# An antibody Fv against a TraR/DksA family regulator

The target was a TraR/DksA family transcriptional regulator from Actinomycetota, possibly a single domain of the full protein. Its site lay on helices, where a hydrophobic patch adjoined a polar, charged stretch.

Target sequence: MARVLHDRTISQLRARLEEEQSRILGLIGVYGQAMEEARMAEGAGERSSDPASAEAGAAATDYETQMSLQRNASLLLEKVNDALSKMDRNTYGDCDMCGKPIPVARLRYLPYIDSCIECAARS

Starting Fv: VH: QVQLVQSGAEVVKPGASVKVSCKASGYTFPNDYIHWVRQAPGQGLEWIGSILIGANFINYAQKFQGRATLTVDTSISTAYMELSRLRSDDTAVYYCTRGDYSYYYSMVVWGKGTTVTVSS VL: DIVMTQTPLSLSVTPGQPASISCKSSQSLLSSGGSSYLSWYLQKPGQSPQSLIYKVSNRFSGVPDRFSGSGSGTDFTLKISRVEAEDVGVYYCGQTSQFFATFGSGTKVEIK

Folding the sequences together gives this model.
Amino acid sequence: MARVLHDRTISQLRARLEEEQSRILGLIGVYGQAMEEARMAEGAGERSSDPASAEAGAAATDYETQMSLQRNASLLLEKVNDALSKMDRNTYGDCDMCGKPIPVARLRYLPYIDSCIECAARS
Amino acid sequence: QVQLVQSGAEVVKPGASVKVSCKASGYTFPNDYIHWVRQAPGQGLEWIGSILIGANFINYAQKFQGRATLTVDTSISTAYMELSRLRSDDTAVYYCTRGDYSYYYSMVVWGKGTTVTVSS
Amino acid sequence: DIVMTQTPLSLSVTPGQPASISCKSSQSLLSSGGSSYLSWYLQKPGQSPQSLIYKVSNRFSGVPDRFSGSGSGTDFTLKISRVEAEDVGVYYCGQTSQFFATFGSGTKVEIK
């Protein structure tokens, strides 16, 4: 039994994934720049113990916040890229866990979803 | 299908800079990585850095931070790697290679390499 | 910095016999999304590298099915089920996690 999605449906979902990919790439760039700015501020504060202790602490916290945001964006990018790669290989739309077709409505809800409701509920 | 055409061999003196180009034939690459990798004579592969086109996001190996500069001119589909303050141990073949989302940004297409010789 | 350690450094193989190359990373390559961005490359004598395997076990187009990759976490293996003369060269593993890359030191494969 072959997995069959209409060409128009695939095209619509691909377009959404490509838009999401571009948005996520932009975020990764923004977070990367913010991390660099925070690192530069922390280095400057490291040479001054009195006024820089609060500022150095704030800069370190901001760096960790931006790094966490970039990690989350990278995870999302991974899911989006995986979905696009499956479309390129004509394997998009099958559950990664059980191999059954994912309902089209579920794919329209979130195009990078990789598992059916039953398998997603597992953990 | 996609080819990466690199600039020709360079002989440079210590302390100088070199700029290697890498032109993609066929189309622009707004959502791709261009990686730069070098190989000294008789040695293995050493990653220099990468630029994520479209995001203006550049990463360098720590060893090259401050000496390597990666840029892209998307209007002519050409990436550049500039290495400054050259020394004799920078003598190597310098490769550009393309990472693609279809291969999870793994290096897919490799240029033929540009030989850079640092000689007094 | 993720260090990639390859073993052995060289292999001499009788044509038609299997070969196996190990690649170990200094830390887990498993992403929070469950993928490991571990690739294998071959550099034939006098050529630029060519890509063989991506994401642990997926062959690039045109790569013969006698090449297979496996592994997880920190331990990865490239197997060649029957080595042919055209398989000679230096094999590298590499990781491209989190927008950075590092390579193993290489394994030279020769025919006896």

All structures and outcomes here were computed, with each effect judged from a predicted interface and none measured. Numbering runs sequentially along each chain, without an antibody scheme. Binder residues are marked VH or VL, and unmarked residues belong to the target.

In the starting model, the first two VH loops covered Leu25 and Ile28, while the third lay along Asn81, Asp82, Leu84, Ser85 and Asp88. VL supplied hydrogen bonds to Glu78 and a salt bridge from VL Lys55 to Asp82. Each candidate was made from the current lead and compared with it.

## VH Tyr103 to His

VH Tyr103, in CDR-H3, had no consistent contact with the target. Replacing it with histidine brought a predicted gain, and the candidate became the current lead. The smaller ring found no steady partner either, while VH Tyr104 lost its packing on Asp82 and VL Lys55 its salt bridge. The contacts did not explain the gain.

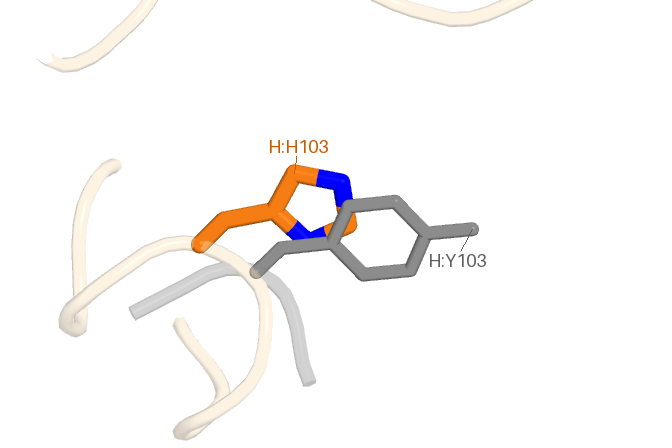
VH Tyr103 to His, with the old side chain gray and the new one orange; target residues, blue in the close-ups, are too distant to appear here. In every panel, a dashed line is a polar contact in that particular model; only those that persist from model to model count as bonds in the text.

## VH Ser102 to Glu and VL Tyr37 to Lys

VH Ser102 grazed Ser85 and Asp88, while VL Tyr37, in CDR-L1, lay against Glu78 and hydrogen-bonded to it. Changing them to glutamate and lysine left the candidate behind in the prediction. No reliable pose emerged. Glutamate may have been repelled by Asp88, and lysine, although opposite in charge to Glu78, lacked the tyrosine's flat packing surface.

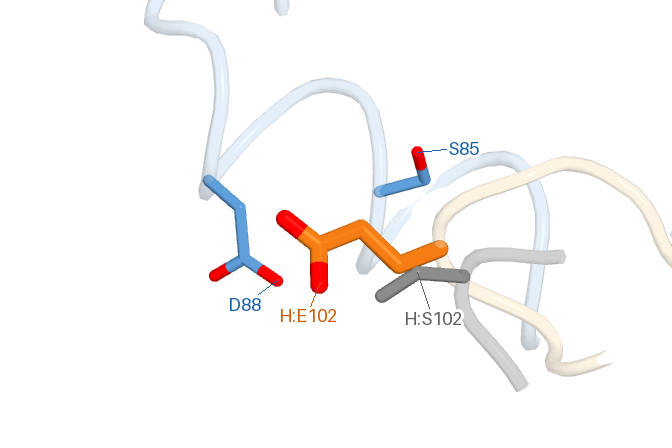
VH Ser102 to Glu, with target Ser85 and Asp88.

## VH Asn31 to Tyr and VH Phe57 to Met

VH Asn31, in CDR-H1, hydrogen-bonded to Gln21 and touched Leu25. VH Phe57, in CDR-H2, covered Ile28, Gly29 and Gly32. With tyrosine and methionine in their places, the prediction was about level, and the current lead stayed.

The Fv, however, docked differently. VH Tyr31 hydrogen-bonded to Arg106 and Ser115 and nestled against Arg106, Tyr109, Leu110, Ile113 and Ala120, while VH Met57 met Asn72 and Leu76. The tie therefore said little about either edit at the original site.

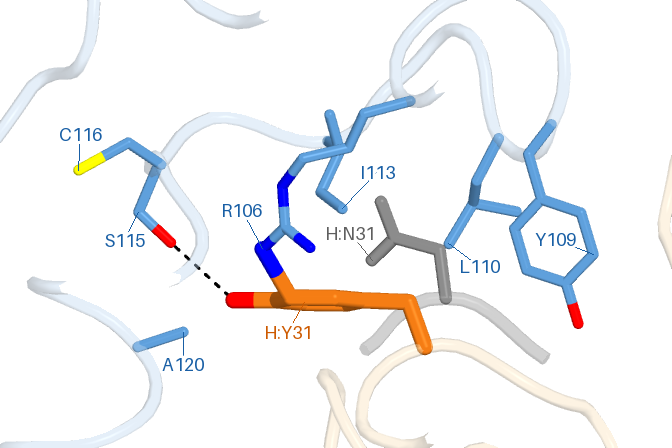
VH Asn31 to Tyr, with the old binder overlaid on the new pose near target Arg106, Tyr109, Leu110, Ile113, Ser115, Cys116 and Ala120.

## VH Phe57 to Leu and VL Ser32 to Gly

This candidate put leucine where VH Phe57 rested on Ile28 and the nearby glycines, and glycine where VL Ser32 brushed Leu75. It was less likely to bind, by the model, which could not place it with confidence. Branched leucine may have fitted the shallow helix surface poorly, or glycine may have loosened CDR-L1.

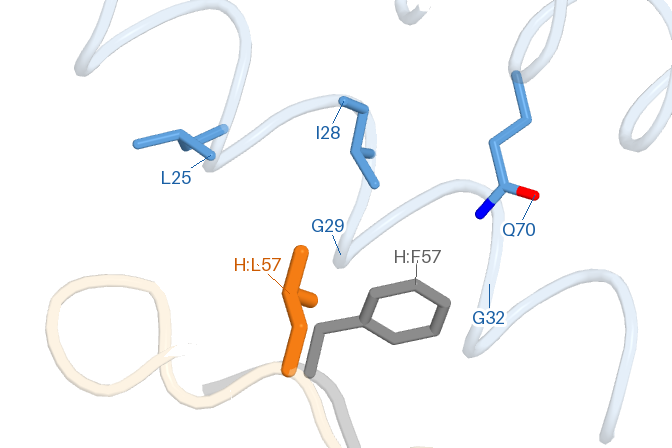
VH Phe57 to Leu, overlaid on the earlier pose with target Leu25, Ile28, Gly29, Gly32 and Gln70.

## VL Gly33 to Asp and VL Tyr37 to Phe

VL Gly33 lay at the fringe of Leu75 and Glu78, and VL Tyr37 donated a hydrogen bond to Glu78. Aspartate and phenylalanine together produced a large predicted loss. The pose was uncertain, but the chemistry suggested a reason: one edit brought negative charge toward Glu78, and the other removed a hydroxyl that had engaged it.

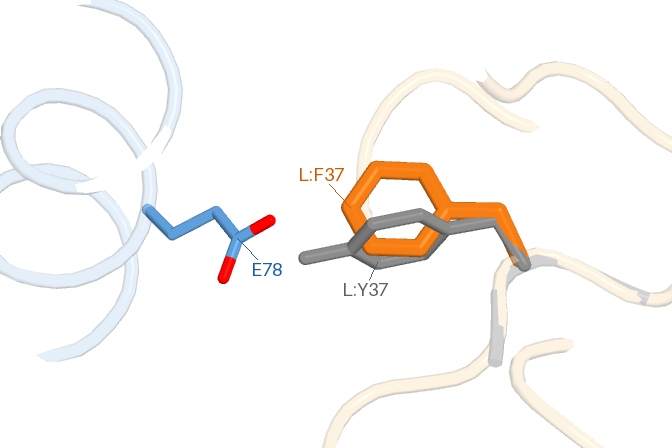
VL Tyr37 to Phe, overlaid on the earlier pose with target Glu78.

## VH Phe57 to Met and VL Asn58 to Arg

Methionine again replaced the VH Phe57 ring over Ile28, Gly29 and Gly32, now alongside arginine at VL Asn58, a CDR-L2 residue without a regular partner. The pair came out ahead in the prediction and was carried forward.

VH Met57 kept only the Ile28 contact, and VL Arg58 settled against Arg89 despite their like charges. VH Ser102 gained hydrogen bonds to Ser85 and Asp88, and VH Tyr104 packed on Asp82 again, although VH Ala55 left Leu25. Better seating of CDR-H3 may have explained the gain, which could not be assigned to either edit.

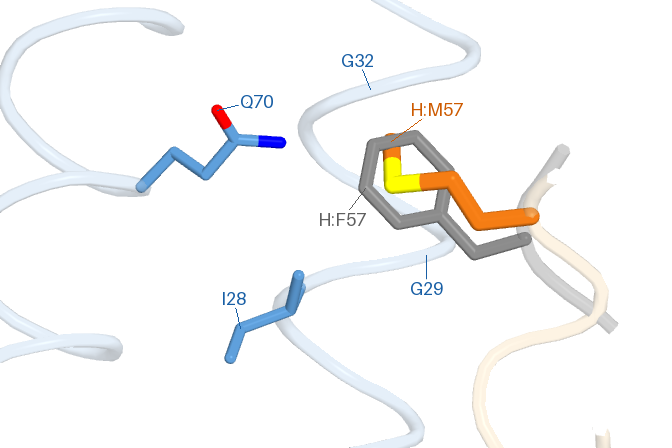
VH Phe57 to Met, with target Ile28, Gly29, Gly32 and Gln70.

## VH Tyr33 to Lys and VL Gly33 to Asn

Neither VH Tyr33 nor VL Gly33 steadily touched the target in the current lead. Their replacement by lysine and asparagine gave a large predicted gain, and both were kept.

VH Lys33 made no lasting contact, and VL Asn33 only skimmed Glu78 and Asp114. Elsewhere, VH Ala55 returned to Leu25, VH Met57 reached Gln70 and VL Gln98 met Ser74. The benefit may thus have been largely indirect. Unlike the aspartate tried earlier, asparagine offered Glu78 a donor without negative charge, but its own contribution was not isolated.

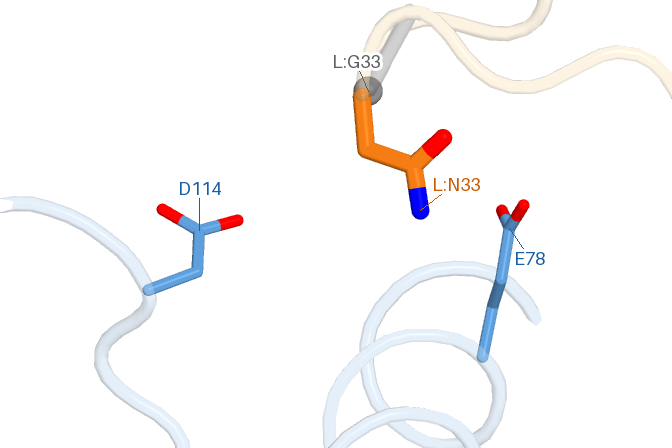
VL Gly33 to Asn, with the old binder overlaid on the new pose near target Glu78 and Asp114.

## VH Pro30 to Ile and VH Asn31 to Tyr

VH Pro30 just reached Leu25, while VH Asn31 lay against Gln21 and Leu25 and now hydrogen-bonded to Asn81. With isoleucine and tyrosine, the candidate was more likely to bind, by the model, and became the current lead.

VH Ile30 remained marginal. VH Tyr31 stayed at the original site this time, covering Gln21 and Leu25 without the bond to Asn81, and VH Met57 slipped off Gln70. The ring may have buried Leu25 better, or removing proline may have let the loop adjust.

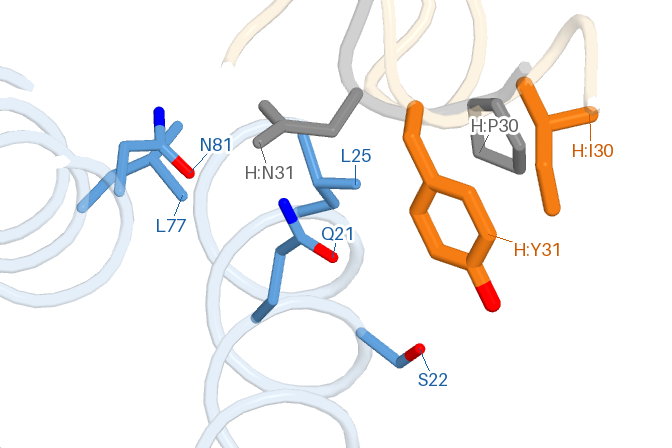
VH Asn31 to Tyr and VH Pro30 to Ile, with target Gln21, Ser22, Leu25, Leu77 and Asn81.

## VH Ser102 to Lys and VH Tyr105 to Gly

VH Ser102 made a backbone hydrogen bond with Ser85 and also bonded to Asp88, while VH Tyr105 hydrogen-bonded to Asn81. Substituting lysine and glycine put the candidate far behind in the prediction.

VH Lys102 preserved the backbone bond and formed a salt bridge with Asp88, and packing increased around Ser22, Leu25 and Glu78. However, VH Gly105 offered Asn81 nothing, and VL Ser31 lost its bond to Glu78. The new ion pair probably could not make up for a missing ring and a more flexible loop.

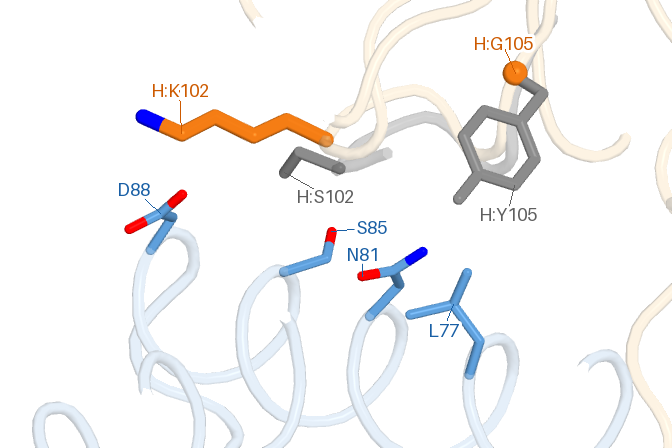
VH Ser102 to Lys and VH Tyr105 to Gly, with target Leu77, Asn81, Ser85 and Asp88.

## VH Tyr31 to Trp and VH Tyr105 to Leu

Tryptophan replaced VH Tyr31 over Gln21 and Leu25, and leucine replaced VH Tyr105 beside Asn81. The predicted loss was large, and the model found no dependable arrangement. Leucine supplied bulk but could not hydrogen-bond to Asn81 through its side chain, and tryptophan may also have crowded the helix.

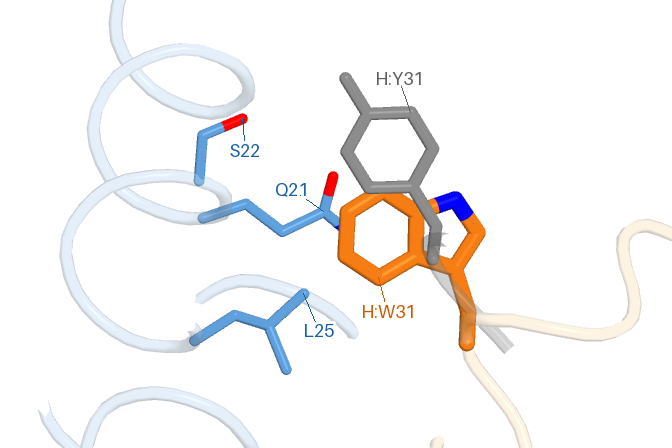
VH Tyr31 to Trp, with target Gln21, Ser22 and Leu25.

## VH Tyr31 to Asn and VH Tyr105 to Gly

Here VH Tyr31, on Gln21 and Leu25, reverted to asparagine, while VH Tyr105, the partner of Asn81, became glycine. By the model, this Fv was much less likely to bind.

The pose shifted. VH Asn31 touched only Gln21, VH Gly105 had no steady contact, and VH Leu52 picked up Ile28. VH Ser102 lost its bonds to Ser85 and Asp88, and VH Tyr104 its bond to Ser85. Glycine had now accompanied large losses with different partner edits, suggesting that VH Tyr105 helped hold CDR-H3 in place.

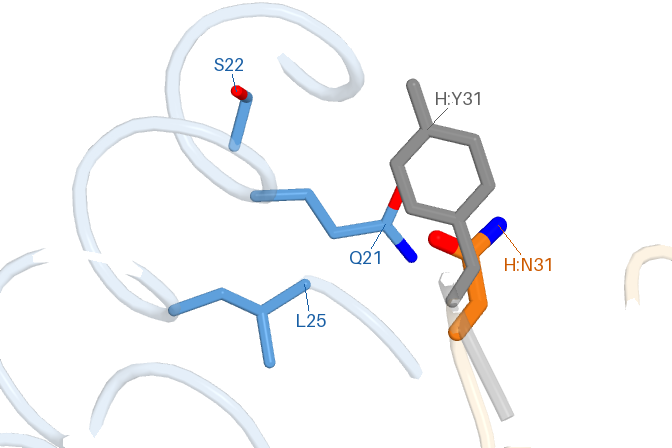
VH Tyr31 to Asn, with target Gln21, Ser22 and Leu25.

## VH Leu52 to Trp and VH Tyr101 to Ser

VH Leu52 rested on Leu25, and VH Tyr101 on Asn81 and Leu84. Enlarging the first to tryptophan and shrinking the second to serine resulted in a predicted loss.

VH Trp52 spread across Leu25, Ile28 and Leu77, and VH Tyr31 and VH Met57 gained contacts nearby, although VH Ala55 left Ile28. VH Ser101 scarcely reached Gln21, Asn81 and Leu84, and the hydrogen bonds from VH Tyr104 to Ser85 and VH Tyr105 to Asn81 disappeared. Wider hydrophobic coverage apparently did not compensate for a looser CDR-H3.

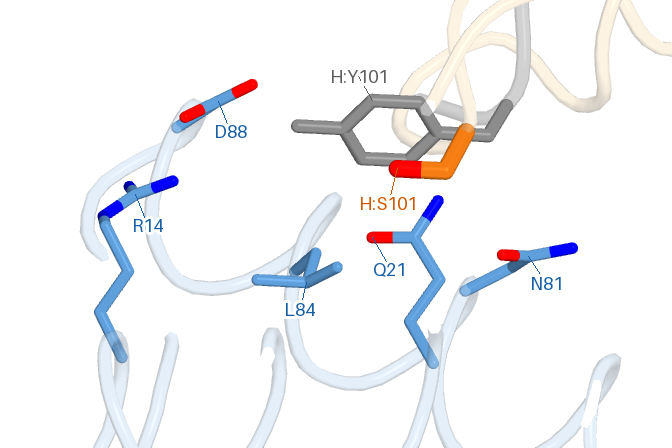
VH Tyr101 to Ser, with target Arg14, Gln21, Asn81, Leu84 and Asp88.

## VL Tyr54 to Gln

VL Tyr54, a framework residue, made only glancing contact with Arg89. Changed to glutamine with no other edit, it sent the candidate far behind in the prediction.

VL Gln54 had no stable target contact. VH Ser102 lost its bond to Asp88, and VH Tyr104 lost both its bond to Asp82 and its packing there. Because these effects fell on the other chain, the ring had probably buttressed CDR-H3, a role its slight target contact concealed.

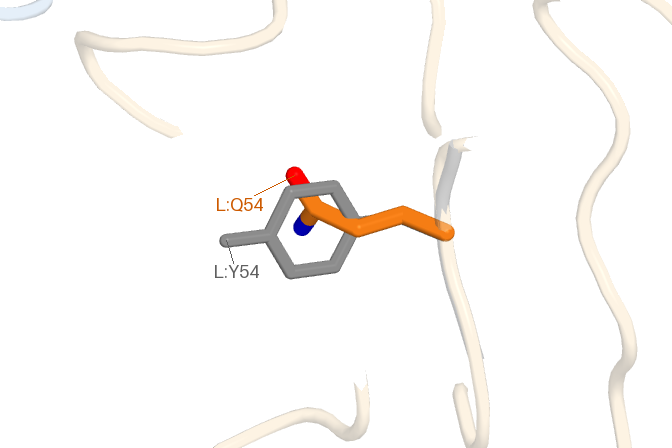
VL Tyr54 to Gln, with the old binder overlaid on the new pose and no target residue near enough to draw.

## VH Ser102 to Glu and VL Arg58 to Ser

Glutamate replaced VH Ser102, the partner of Ser85 and Asp88, and serine replaced VL Arg58 next to Arg89. A large predicted loss followed, with no trustworthy pose. Any relief of repulsion from Arg89 may have been outweighed by placing an acid near Asp88, consistent with the earlier glutamate candidate.

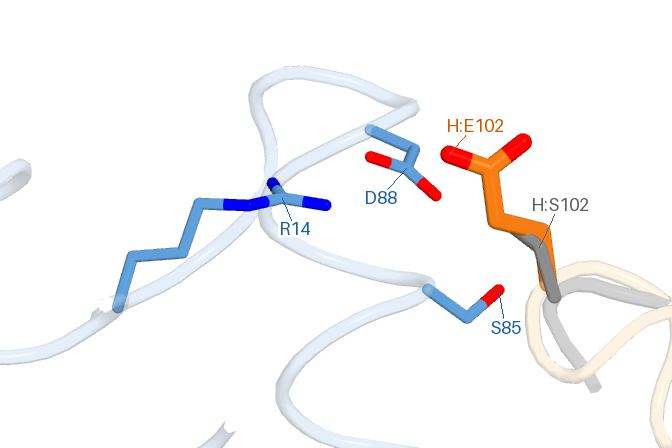
VH Ser102 to Glu, overlaid on the earlier pose with target Arg14, Ser85 and Asp88.

## VH Tyr105 to Asp and VL Tyr37 to Phe

VH Tyr105 hydrogen-bonded to Asn81, and VL Tyr37 both bonded to and packed against Glu78. With aspartate and phenylalanine, the candidate was far less likely to bind, by the model. Its placement was unresolved. Removing both hydroxyls and adding an acid near an already acidic helix was a plausible cause.

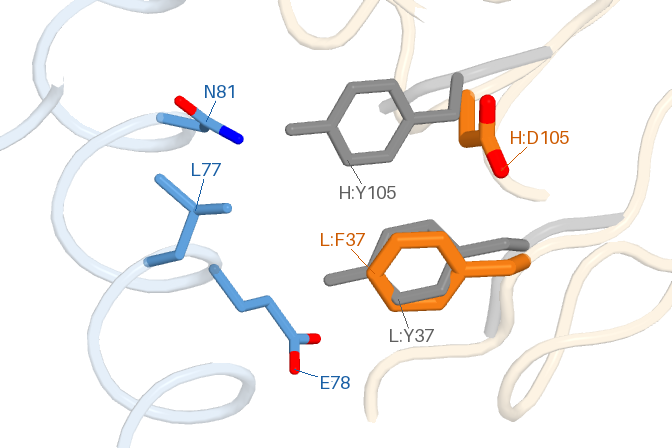
VL Tyr37 to Phe and VH Tyr105 to Asp, overlaid on the earlier pose with target Leu77, Glu78 and Asn81.

## The resulting Fv

The best design was the candidate that introduced VH Pro30 to Ile and VH Asn31 to Tyr. It also carried VH Tyr33 to Lys, VH Phe57 to Met, VH Tyr103 to His, VL Gly33 to Asn and VL Asn58 to Arg. It came out far ahead of the start in the prediction, with a confidently modelled interface.

Final Fv: VH: QVQLVQSGAEVVKPGASVKVSCKASGYTFIYDKIHWVRQAPGQGLEWIGSILIGANMINYAQKFQGRATLTVDTSISTAYMELSRLRSDDTAVYYCTRGDYSHYYSMVVWGKGTTVTVSS VL: DIVMTQTPLSLSVTPGQPASISCKSSQSLLSSNGSSYLSWYLQKPGQSPQSLIYKVSRRFSGVPDRFSGSGSGTDFTLKISRVEAEDVGVYYCGQTSQFFATFGSGTKVEIK

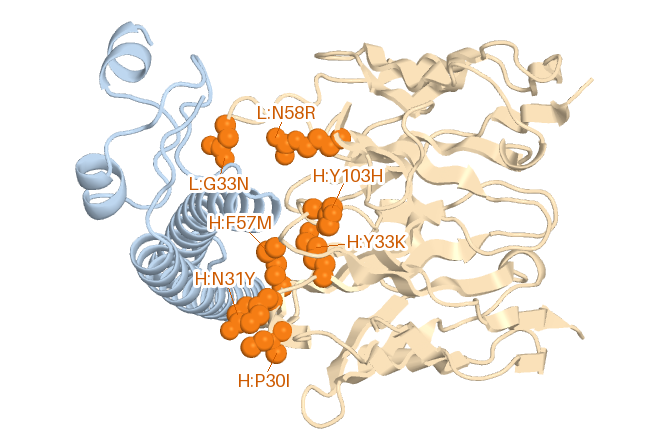
The final complex, with the target pale blue, the binder pale orange and side chains that differ from the start as orange spheres.

## What the target asks of a binder

The predictions favored nonpolar cover for Leu25 and Ile28, supplied by VH Tyr31, VH Leu52, VH Ala55 and VH Met57. Along the polar helix, they favored an aromatic CDR-H3: VH Tyr101 against Asn81 and Leu84, VH Tyr104 bonding to Asp82, Ser85 and Arg89, and VH Tyr105 bonding to Asn81. Small, polar VH Ser102 suited Ser85 and Asp88, and the ring of VL Tyr54 appeared to support the loop.

Glu78 was best served by neutral donors, with VL Ser31, VL Asn33, VL Tyr37 and VL Gln98 all bonding to it in the final model. Asp82 paired with the positive charge of VL Lys55.

The predictions disfavored added acids facing the stretch from Glu78 to Asp88, and the replacement of VH Tyr101, VH Tyr105, VL Tyr37 or VL Tyr54, although only the last was tested alone. A new salt bridge or broader packing did not pay off when these tyrosines were given up in exchange.